# Substitutions in a minibinder against a muconolactone isomerase domain-containing protein

The target was a muconolactone isomerase domain-containing protein from a Sphingobacteriaceae bacterium.

Target sequence: MKDVFMIHFTLPEHFNSEMWDVIPAQRVVVNELLEKRVILNYSLDMDRRNLWGFMEGKDMAEINSIIRSFPIMKFVTVRIHELAFYDTAPVGLPELILN

Starting binder: GVSDEELRRIYAKAARKMIKIIDEGETEETRQASRNARELLREALEAPVEDMLDLIEQGMVFQLLLFVETAERILEVYKEAMREVEEAERRN

Here is the predicted structure of the unmutated complex.
């Protein structure tokens, strides 16, 4: 059984060159996790200081193991919240395939 | 030092290249992030030189965090601009 966690990354106001260099790699990792539905959604606020992700995981240890490998980790602060429930808007109707 | 005129030239060239890359790479899924980035980059073109780099970097954040294909190209433009500033500083 898997739970959902909200991950809040606080970004620095100014990126140094080392942080800029890892951003493409960060996007690759996030895209892979979105495709696997390990990351359910991923967003940045308009002030570019707050980056949020909702993630599925077995427990806090699994979530920490995944995000510790993120290329941006040494440049940001992280708060992880285990969620009591996770509810989303319905998606569109699935396409029917007729034989 | 590098003159304000030369800094403006370097940063403006970079901003215009980034806008072109964003325009070429925009999809429906990236439209809002592309709009946000373009707005900041266009603002940089009109800004005092001391504000240009900060506005460029802010616009890059919207693009680099959202879209791999443009991120590498935009980062390349940024790095070239930084090298040009370093070279200009060495000459002066």
């Amino acid at each position: 059984m898997k739970d959902v966690f909200m991950i809040h990354f606080t970004l620095p106001e100014h990126f140094n060159s080392e942080m800029w260099d890892v951003i493409p790699a960060q996007r690759v990792v996030v895209n892979e996790l979105l495709e696997k539905r390990v990351i359910l959604n991923y967003s940045l606020d308009m002030d570019r200081r707050n980056l949020w992700g909702f993630m599925e995981g077995k427990d806090m240890a699994e979530i920490n193991s995944i995000i510790r490998s993120f290329p941006i980790m040494k440049f940001v602060t992280v708060r992880i919240h285990e969620l009591a429930f996770y509810d989303t808007a319905p998606v569109g109707l699935p396409e029917l395939i007729l034989n | 030092g590098v003159s304000d005129e030369e800094l403006r030239r370097i940063y403006a060239k970079a901003a215009r290249k980034m806008i072109k890359i964003i325009d070429e790479g925009e999809t429906e899924e990236t439209r809002q992030a592309s709009r946000n980035a373009r707005e900041l980059l266009r603002e940089a073109l009109e800004a005092p030189v001391e504000d240009m780099l900060d506005l460029i970097e802010q616009g890059m954040v919207f693009q680099l965090l959202l879209f791999v294909e443009t991120a590498e190209r935009i980062l390349e433009v940024y790095k070239e601009a930084m090298r040009e500033v370093e070279e200009a500083e060495r000459r002066n």

All structures and effects on binding were computed, and none was confirmed by experiment.

## Round 1: E57I + L75I

The binder was altered by E57I + L75I. E57, in its third helix, had touched target W20, and L75, in its fourth, had touched W20 and P24. Its predicted grip was loosened, and the starting design remained the current lead. The variant could not be placed reliably on the target, so its contacts offered no explanation.

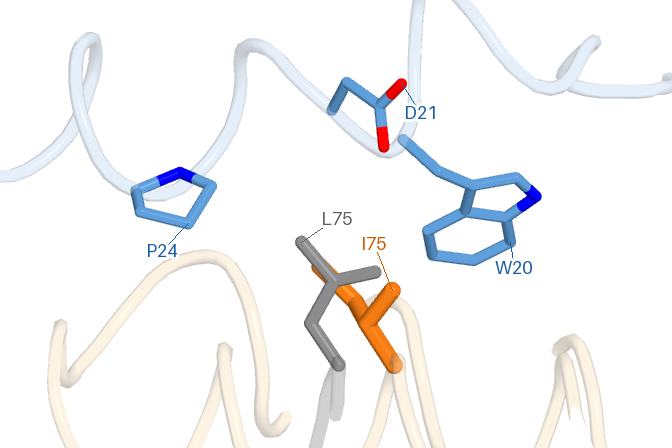
L75I beside target W20, D21 and P24, with the old side chain gray, the new one orange and target residues blue. Dashes in these pictures mark polar contacts in a single prediction; some don't hold up in repeat predictions, and the text doesn't count them.

## Round 2: Q58F + K79L

Binder Q58 had hydrogen-bonded to target R48, and binder K79 had formed a salt bridge with target D21. Q58F + K79L was predicted to reduce affinity. The binding geometry was uncertain, but neither hydrophobic replacement could make the original polar interaction, which may have been the cost.

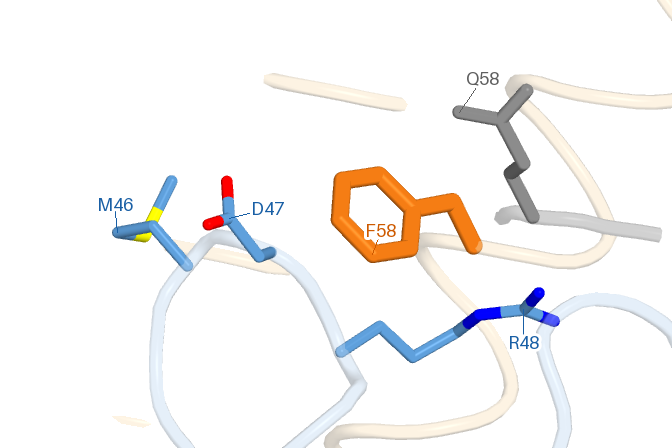
Q58F with target M46, D47 and R48.

## Round 3: M60D + L65Q

Binder M60 had rested on target W20, while L65 had touched target I23 and L44 and hydrogen-bonded through the backbone to R27. With M60D + L65Q, predicted binding fell sharply. No dependable arrangement emerged, though charged and polar groups plausibly suited these hydrophobic surfaces poorly.

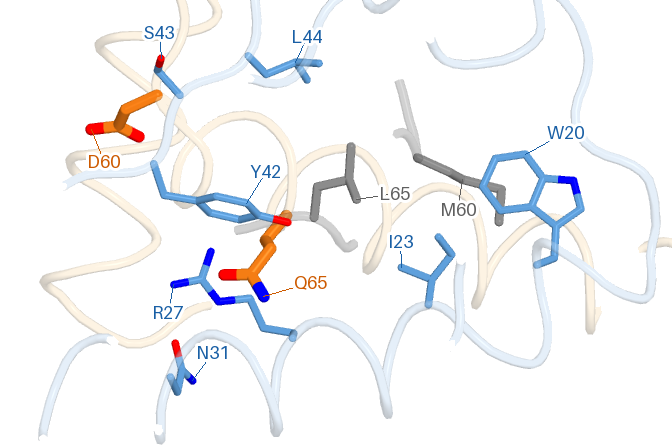
M60D + L65Q laid onto the earlier design's pose, with target W20, I23, R27, N31, Y42, S43 and L44.

## Round 4: L66P + F67A

L66 and F67, in the loop between the binder's third and fourth helices, had only grazed target R27. The predicted effect of L66P + F67A was detrimental. The complex was too uncertain to interpret, although proline at 66 might have constrained the loop unfavorably.

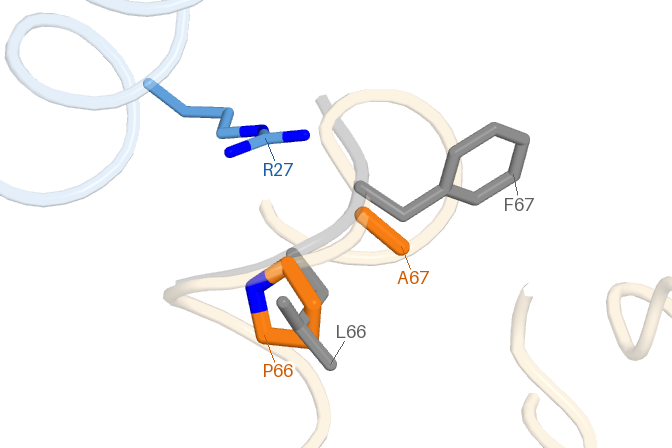
L66P + F67A near target R27.

## Round 5: Q63M

The binder's third helix was altered by Q63M, at a position with no consistent target contact. The predicted grip was greatly tightened, and this variant became the current lead. M63 lay against I23 on the target's helix. A flexible, nonpolar side chain probably covered this hydrophobic residue better than glutamine's amide could.

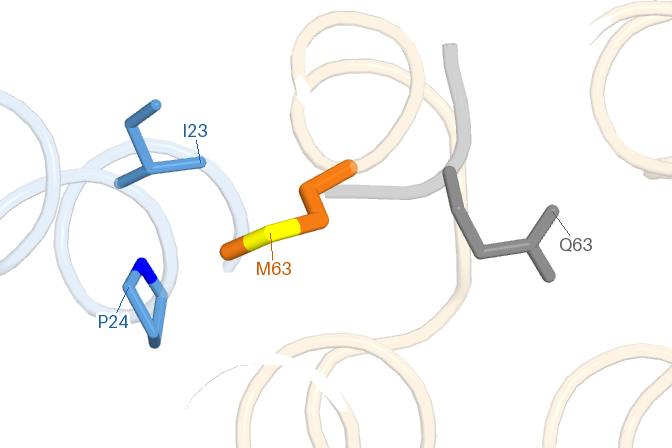
Q63M with target I23 and P24.

## Round 6: F62Y + L65G

In the current lead, binder F62 touched target L44 and R48, and L65 touched the target's strand residues Y42 and L44. F62Y + L65G was predicted to enhance affinity, and both substitutions were carried forward.

Y62 kept the ring's contacts and added a hydrogen bond to R48. G65 merely brushed R27, but binder M63 now also reached target W20, and V68 reached P24. The new hydroxyl, a closer fit allowed by glycine, or both could have been responsible.

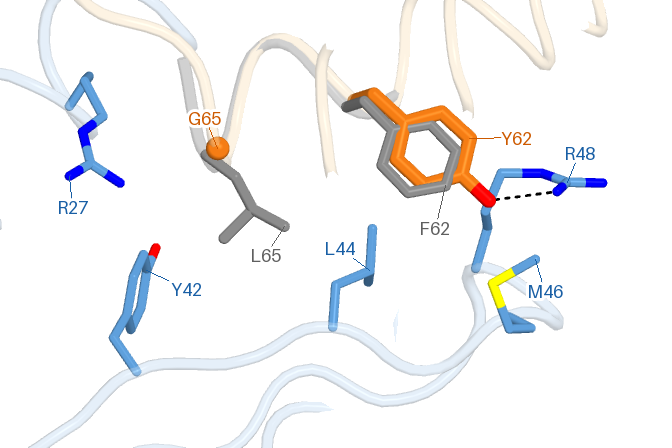
F62Y + L65G with target R27, Y42, L44, M46 and R48.

## Round 7: V61M + Y62W

Binder V61 had sat against target F15, W20 and R48, next to Y62 on L44 and R48. With V61M + Y62W, predicted binding dropped far below that of the current lead.

M61 kept the same partners, while W62 gained target M46 but lacked the hydrogen bond to R48. Binder V68 also lost target P24, and L75 lost D21, suggesting that the added bulk shifted the fourth helix.

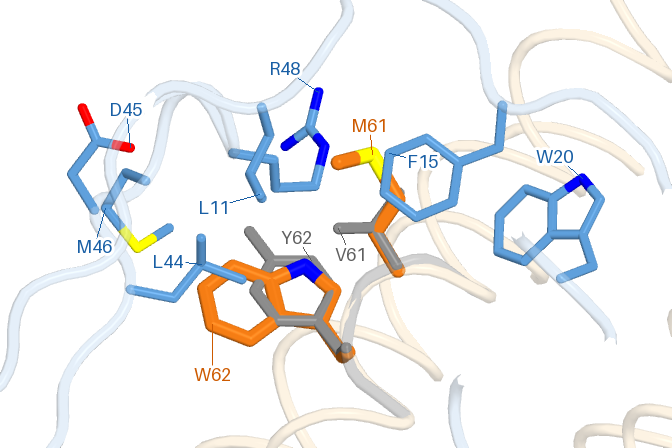
V61M + Y62W with target L11, F15, W20, L44, D45, M46 and R48.

## Round 8: M63Q + F67L

Binder M63 had covered target W20 and I23, whereas F67 had scarcely reached R27. The effect of M63Q + F67L was predicted to be unfavorable.

Q63 only skimmed W20 and I23, and L67 had no regular partner. Binder L66 lost its backbone hydrogen bond to target R27, and the V68 and L75 contacts with P24 and D21 disappeared. Given round 5, removing methionine was the likelier cause.

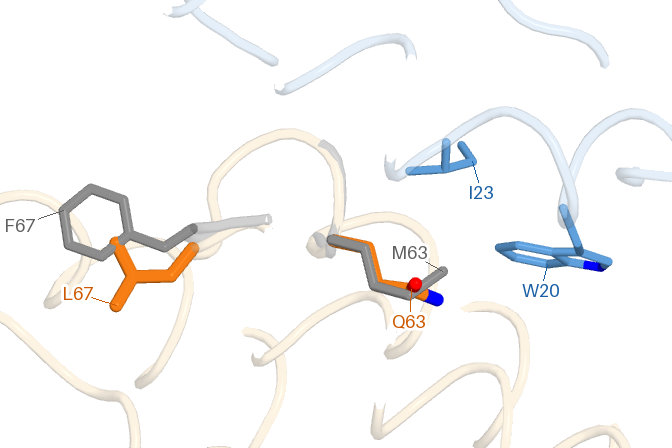
M63Q + F67L with target W20 and I23.

## Round 9: L75F

The binder was altered by L75F, replacing a leucine that spanned target W20, D21 and P24. Its modelled grip was greatly loosened. F75 retained W20 and D21 but not P24. Binder V68 also left P24, and the salt bridge from K79 to D21 broke. The ring was probably too large to let the two helices lie together as before.

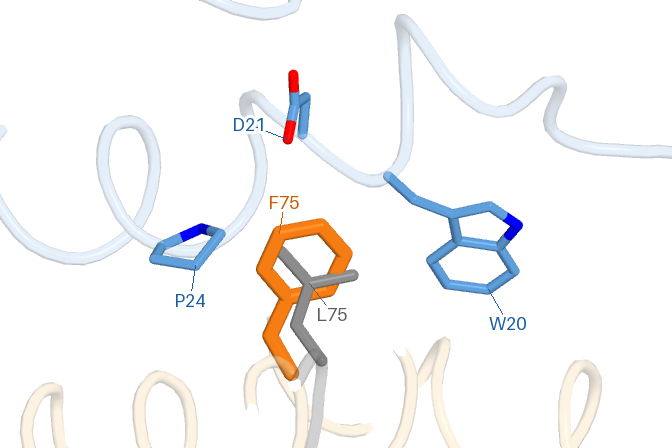
L75F with target W20, D21 and P24.

## Round 10: D23E + L64F

Binder D23, in the first helix, had no lasting target contact. L64 touched target I23 and made a backbone hydrogen bond to R27. D23E + L64F was predicted to raise affinity, and this variant became the current lead.

F64 kept both interactions and also reached target L11, F15, Q26, L51 and I72, although binder V68 lost P24. The ring appeared to fill a largely hydrophobic pocket that leucine had left open. E23 stayed clear of the target, making F64 the more plausible contributor, though it was not tested alone.

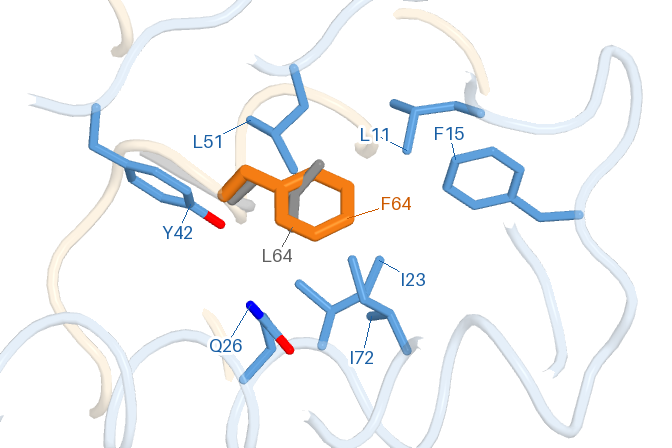
L64F with target L11, F15, I23, Q26, Y42, L51 and I72.

## Round 11: L40F + E57S

Binder L40, in the second helix, had leaned on target R48, and E57 on W20. With L40F + E57S, predicted binding declined. F40 still met R48, but S57 hardly reached W20. Serine may have been too short to cover the tryptophan, although a penalty from F40 could not be excluded.

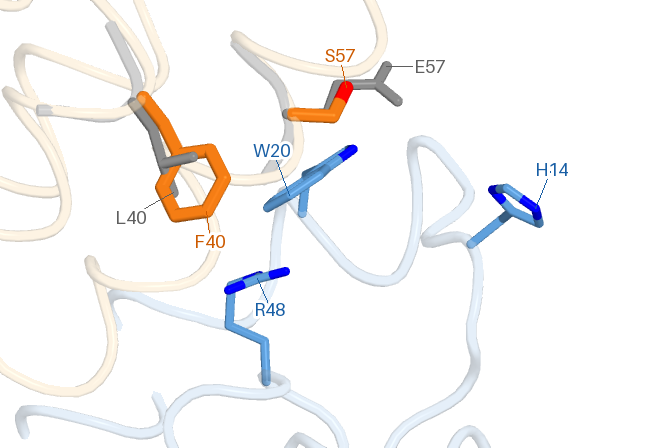
L40F + E57S with target H14, W20 and R48.

## Round 12: E39R

E39, in the binder's second helix, had no persistent contact with the target. The predicted effect of E39R was neutral, and it was not retained. R39 only brushed target M46, so the charge reversal apparently lay too far out to matter.

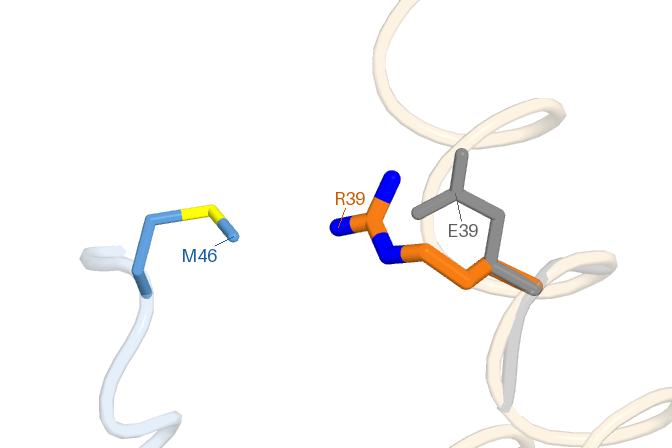
E39R near target M46.

## Round 13: M60F

The binder was altered by M60F, where methionine had lain against target W20. Its predicted grip was loosened severely. F60 still touched W20, and binder V61 gained target L44, but L40 lost R48, M63 lost W20 and L75 lost D21. The rigid ring seemed to disturb a fit that flexible methionine had accommodated.

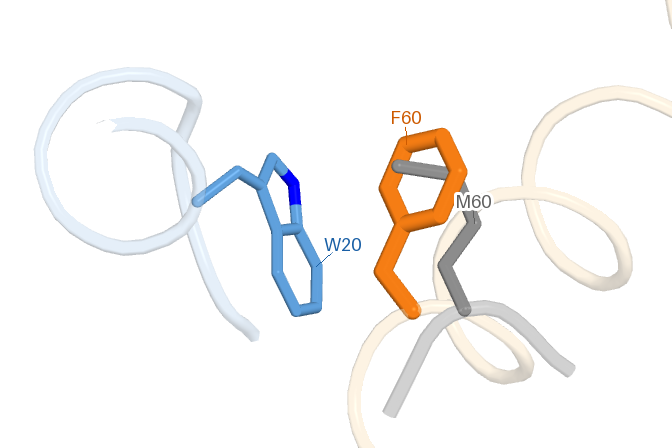
M60F with target W20.

## Round 14: G25S + F67P

Neither G25, in the binder's first helix, nor F67, in its loop, held a steady target contact. G25S + F67P was predicted to enhance affinity over the current lead, and both were kept.

The new residues also stayed off the target, but binder A71 gained a contact with target P24. Proline may have steadied the loop leading into the fourth helix, though the contacts did not establish which substitution helped.

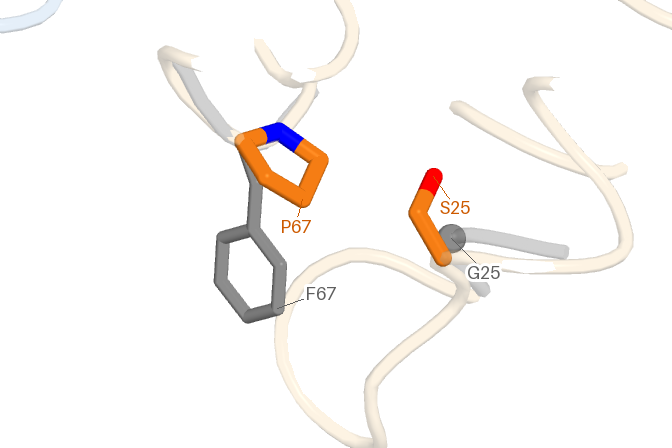
G25S + F67P, with no target residue close enough to be drawn.

## Round 15: I19L + E72A

Binder I19, in the first helix, had no regular target partner, while E72 rested on target P24. With I19L + E72A, predicted binding was essentially flat, and the current lead was unchanged. L19 remained away from the interface and A72 just grazed P24, suggesting that the glutamate's contact had contributed little.

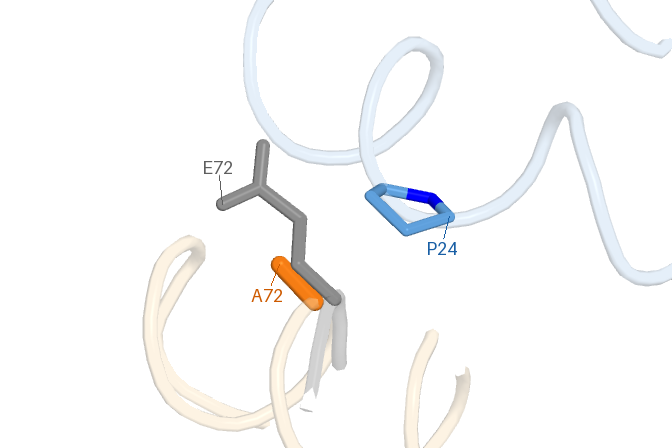
E72A with target P24.

## Round 16: E39R + E50P

Binder E39 and E50, the latter in the third helix, both lacked stable target contacts. The computed effect of E39R + E50P was negligible, and neither was adopted. R39 again skimmed target M46 and P50 engaged nothing, consistent with both lying outside the main interface.

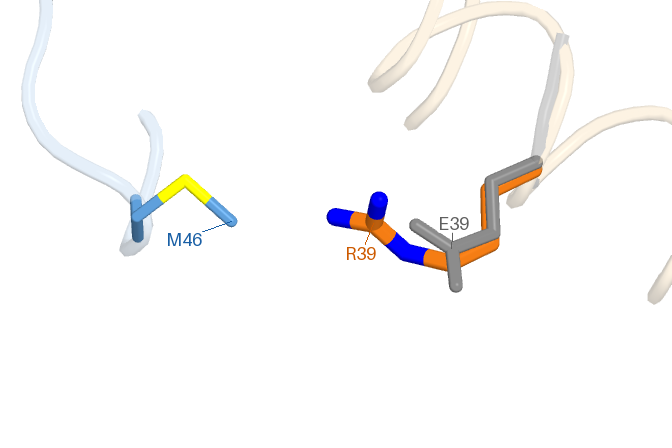
E39R near target M46.

## Round 17: E57D + G65D

The binder was altered by E57D + G65D, where E57 had touched target W20 and G65 had lightly touched R27. Its predicted grip was weakened.

D57 stayed on W20, and D65 formed both a salt bridge and a backbone hydrogen bond with R27. However, binder N36 lost target M46, and Y62 lost L44. The new charge pair apparently failed to compensate for poorer packing elsewhere.

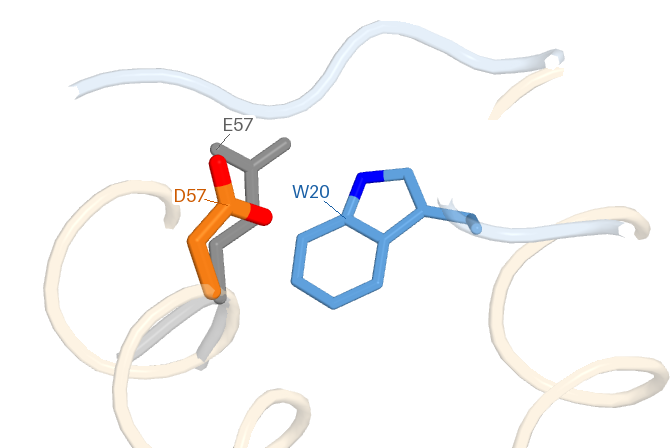
E57D with target W20.

## Round 18: V61I + L66M

Binder V61 had contacted target F15, W20 and R48, and L66 had made a backbone hydrogen bond to R27. V61I + L66M was predicted to preserve affinity and was not carried forward. All these interactions persisted. Isoleucine presumably fitted because it kept valine's branched shape, and the bond at 66 did not require leucine's side chain.

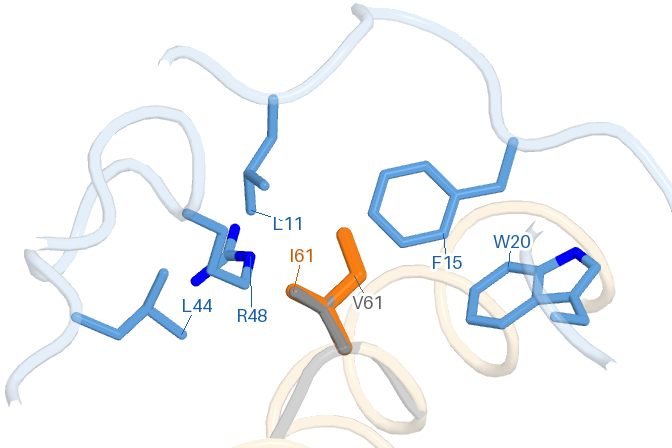
V61I with target L11, F15, W20, L44 and R48.

## Round 19: Y78W

Y78, in the binder's fourth helix, had lain against target W20. With Y78W, predicted binding stayed level with that of the current lead, which was retained. W78 touched target S17 as well as W20, so there seemed to be room for a larger ring but little to gain from it.

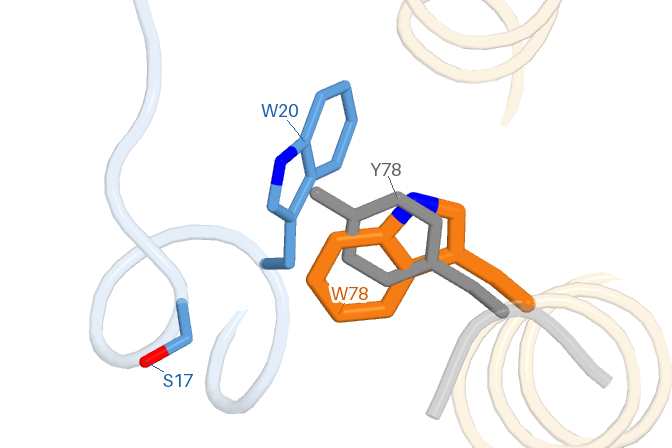
Y78W with target S17 and W20.

## The final design

The best design came from round 14 and carried D23E + G25S + F62Y + Q63M + L64F + L65G + F67P. It was predicted to bind far better than the starting design, with a confidently modelled interface.

Final binder: GVSDEELRRIYAKAARKMIKIIEESETEETRQASRNARELLREALEAPVEDMLDLIEQGMVYMFGLPVETAERILEVYKEAMREVEEAERRN

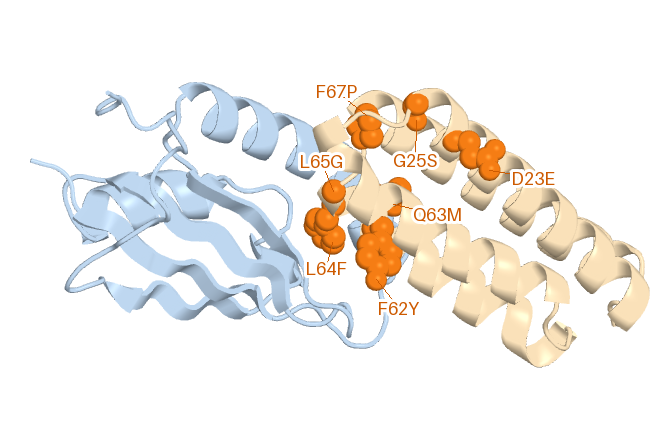
The final complex, with the target pale blue, the binder pale orange and side chains that differ from the start shown as orange spheres.

## What the target wants from a binder

The predictions favored hydrophobic coverage of the target helix bearing W20, I23 and P24, and of the adjoining pocket. On the binder, this meant flexible methionines at 60 and 63, a compact branched residue at 61, and leucine at 75. Phenylalanine at 64 reached the pocket lined by target L11, F15, L51 and I72. Methionine at 63 was the only gain demonstrated by a single substitution.

Around this core, the favored designs offered hydrogen bonds from binder Q58 and Y62 to target R48, a salt bridge from K79 to target D21, and backbone hydrogen bonds from positions 64 and 66 to target R27. Glycine at 65 and proline at 67 accompanied predicted gains. Binder positions 19, 39, 50, 72 and 78 tolerated the changes tried.

The predictions argued most clearly against phenylalanine at binder positions 60 and 75, and against glutamine at 63. Evidence from paired substitutions also discouraged enlarging 61 and 62 together, replacing E57, or placing aspartate or glutamine at 65. Added bulk was favored where it filled an open pocket, and disfavored where it cost contacts the binder already had.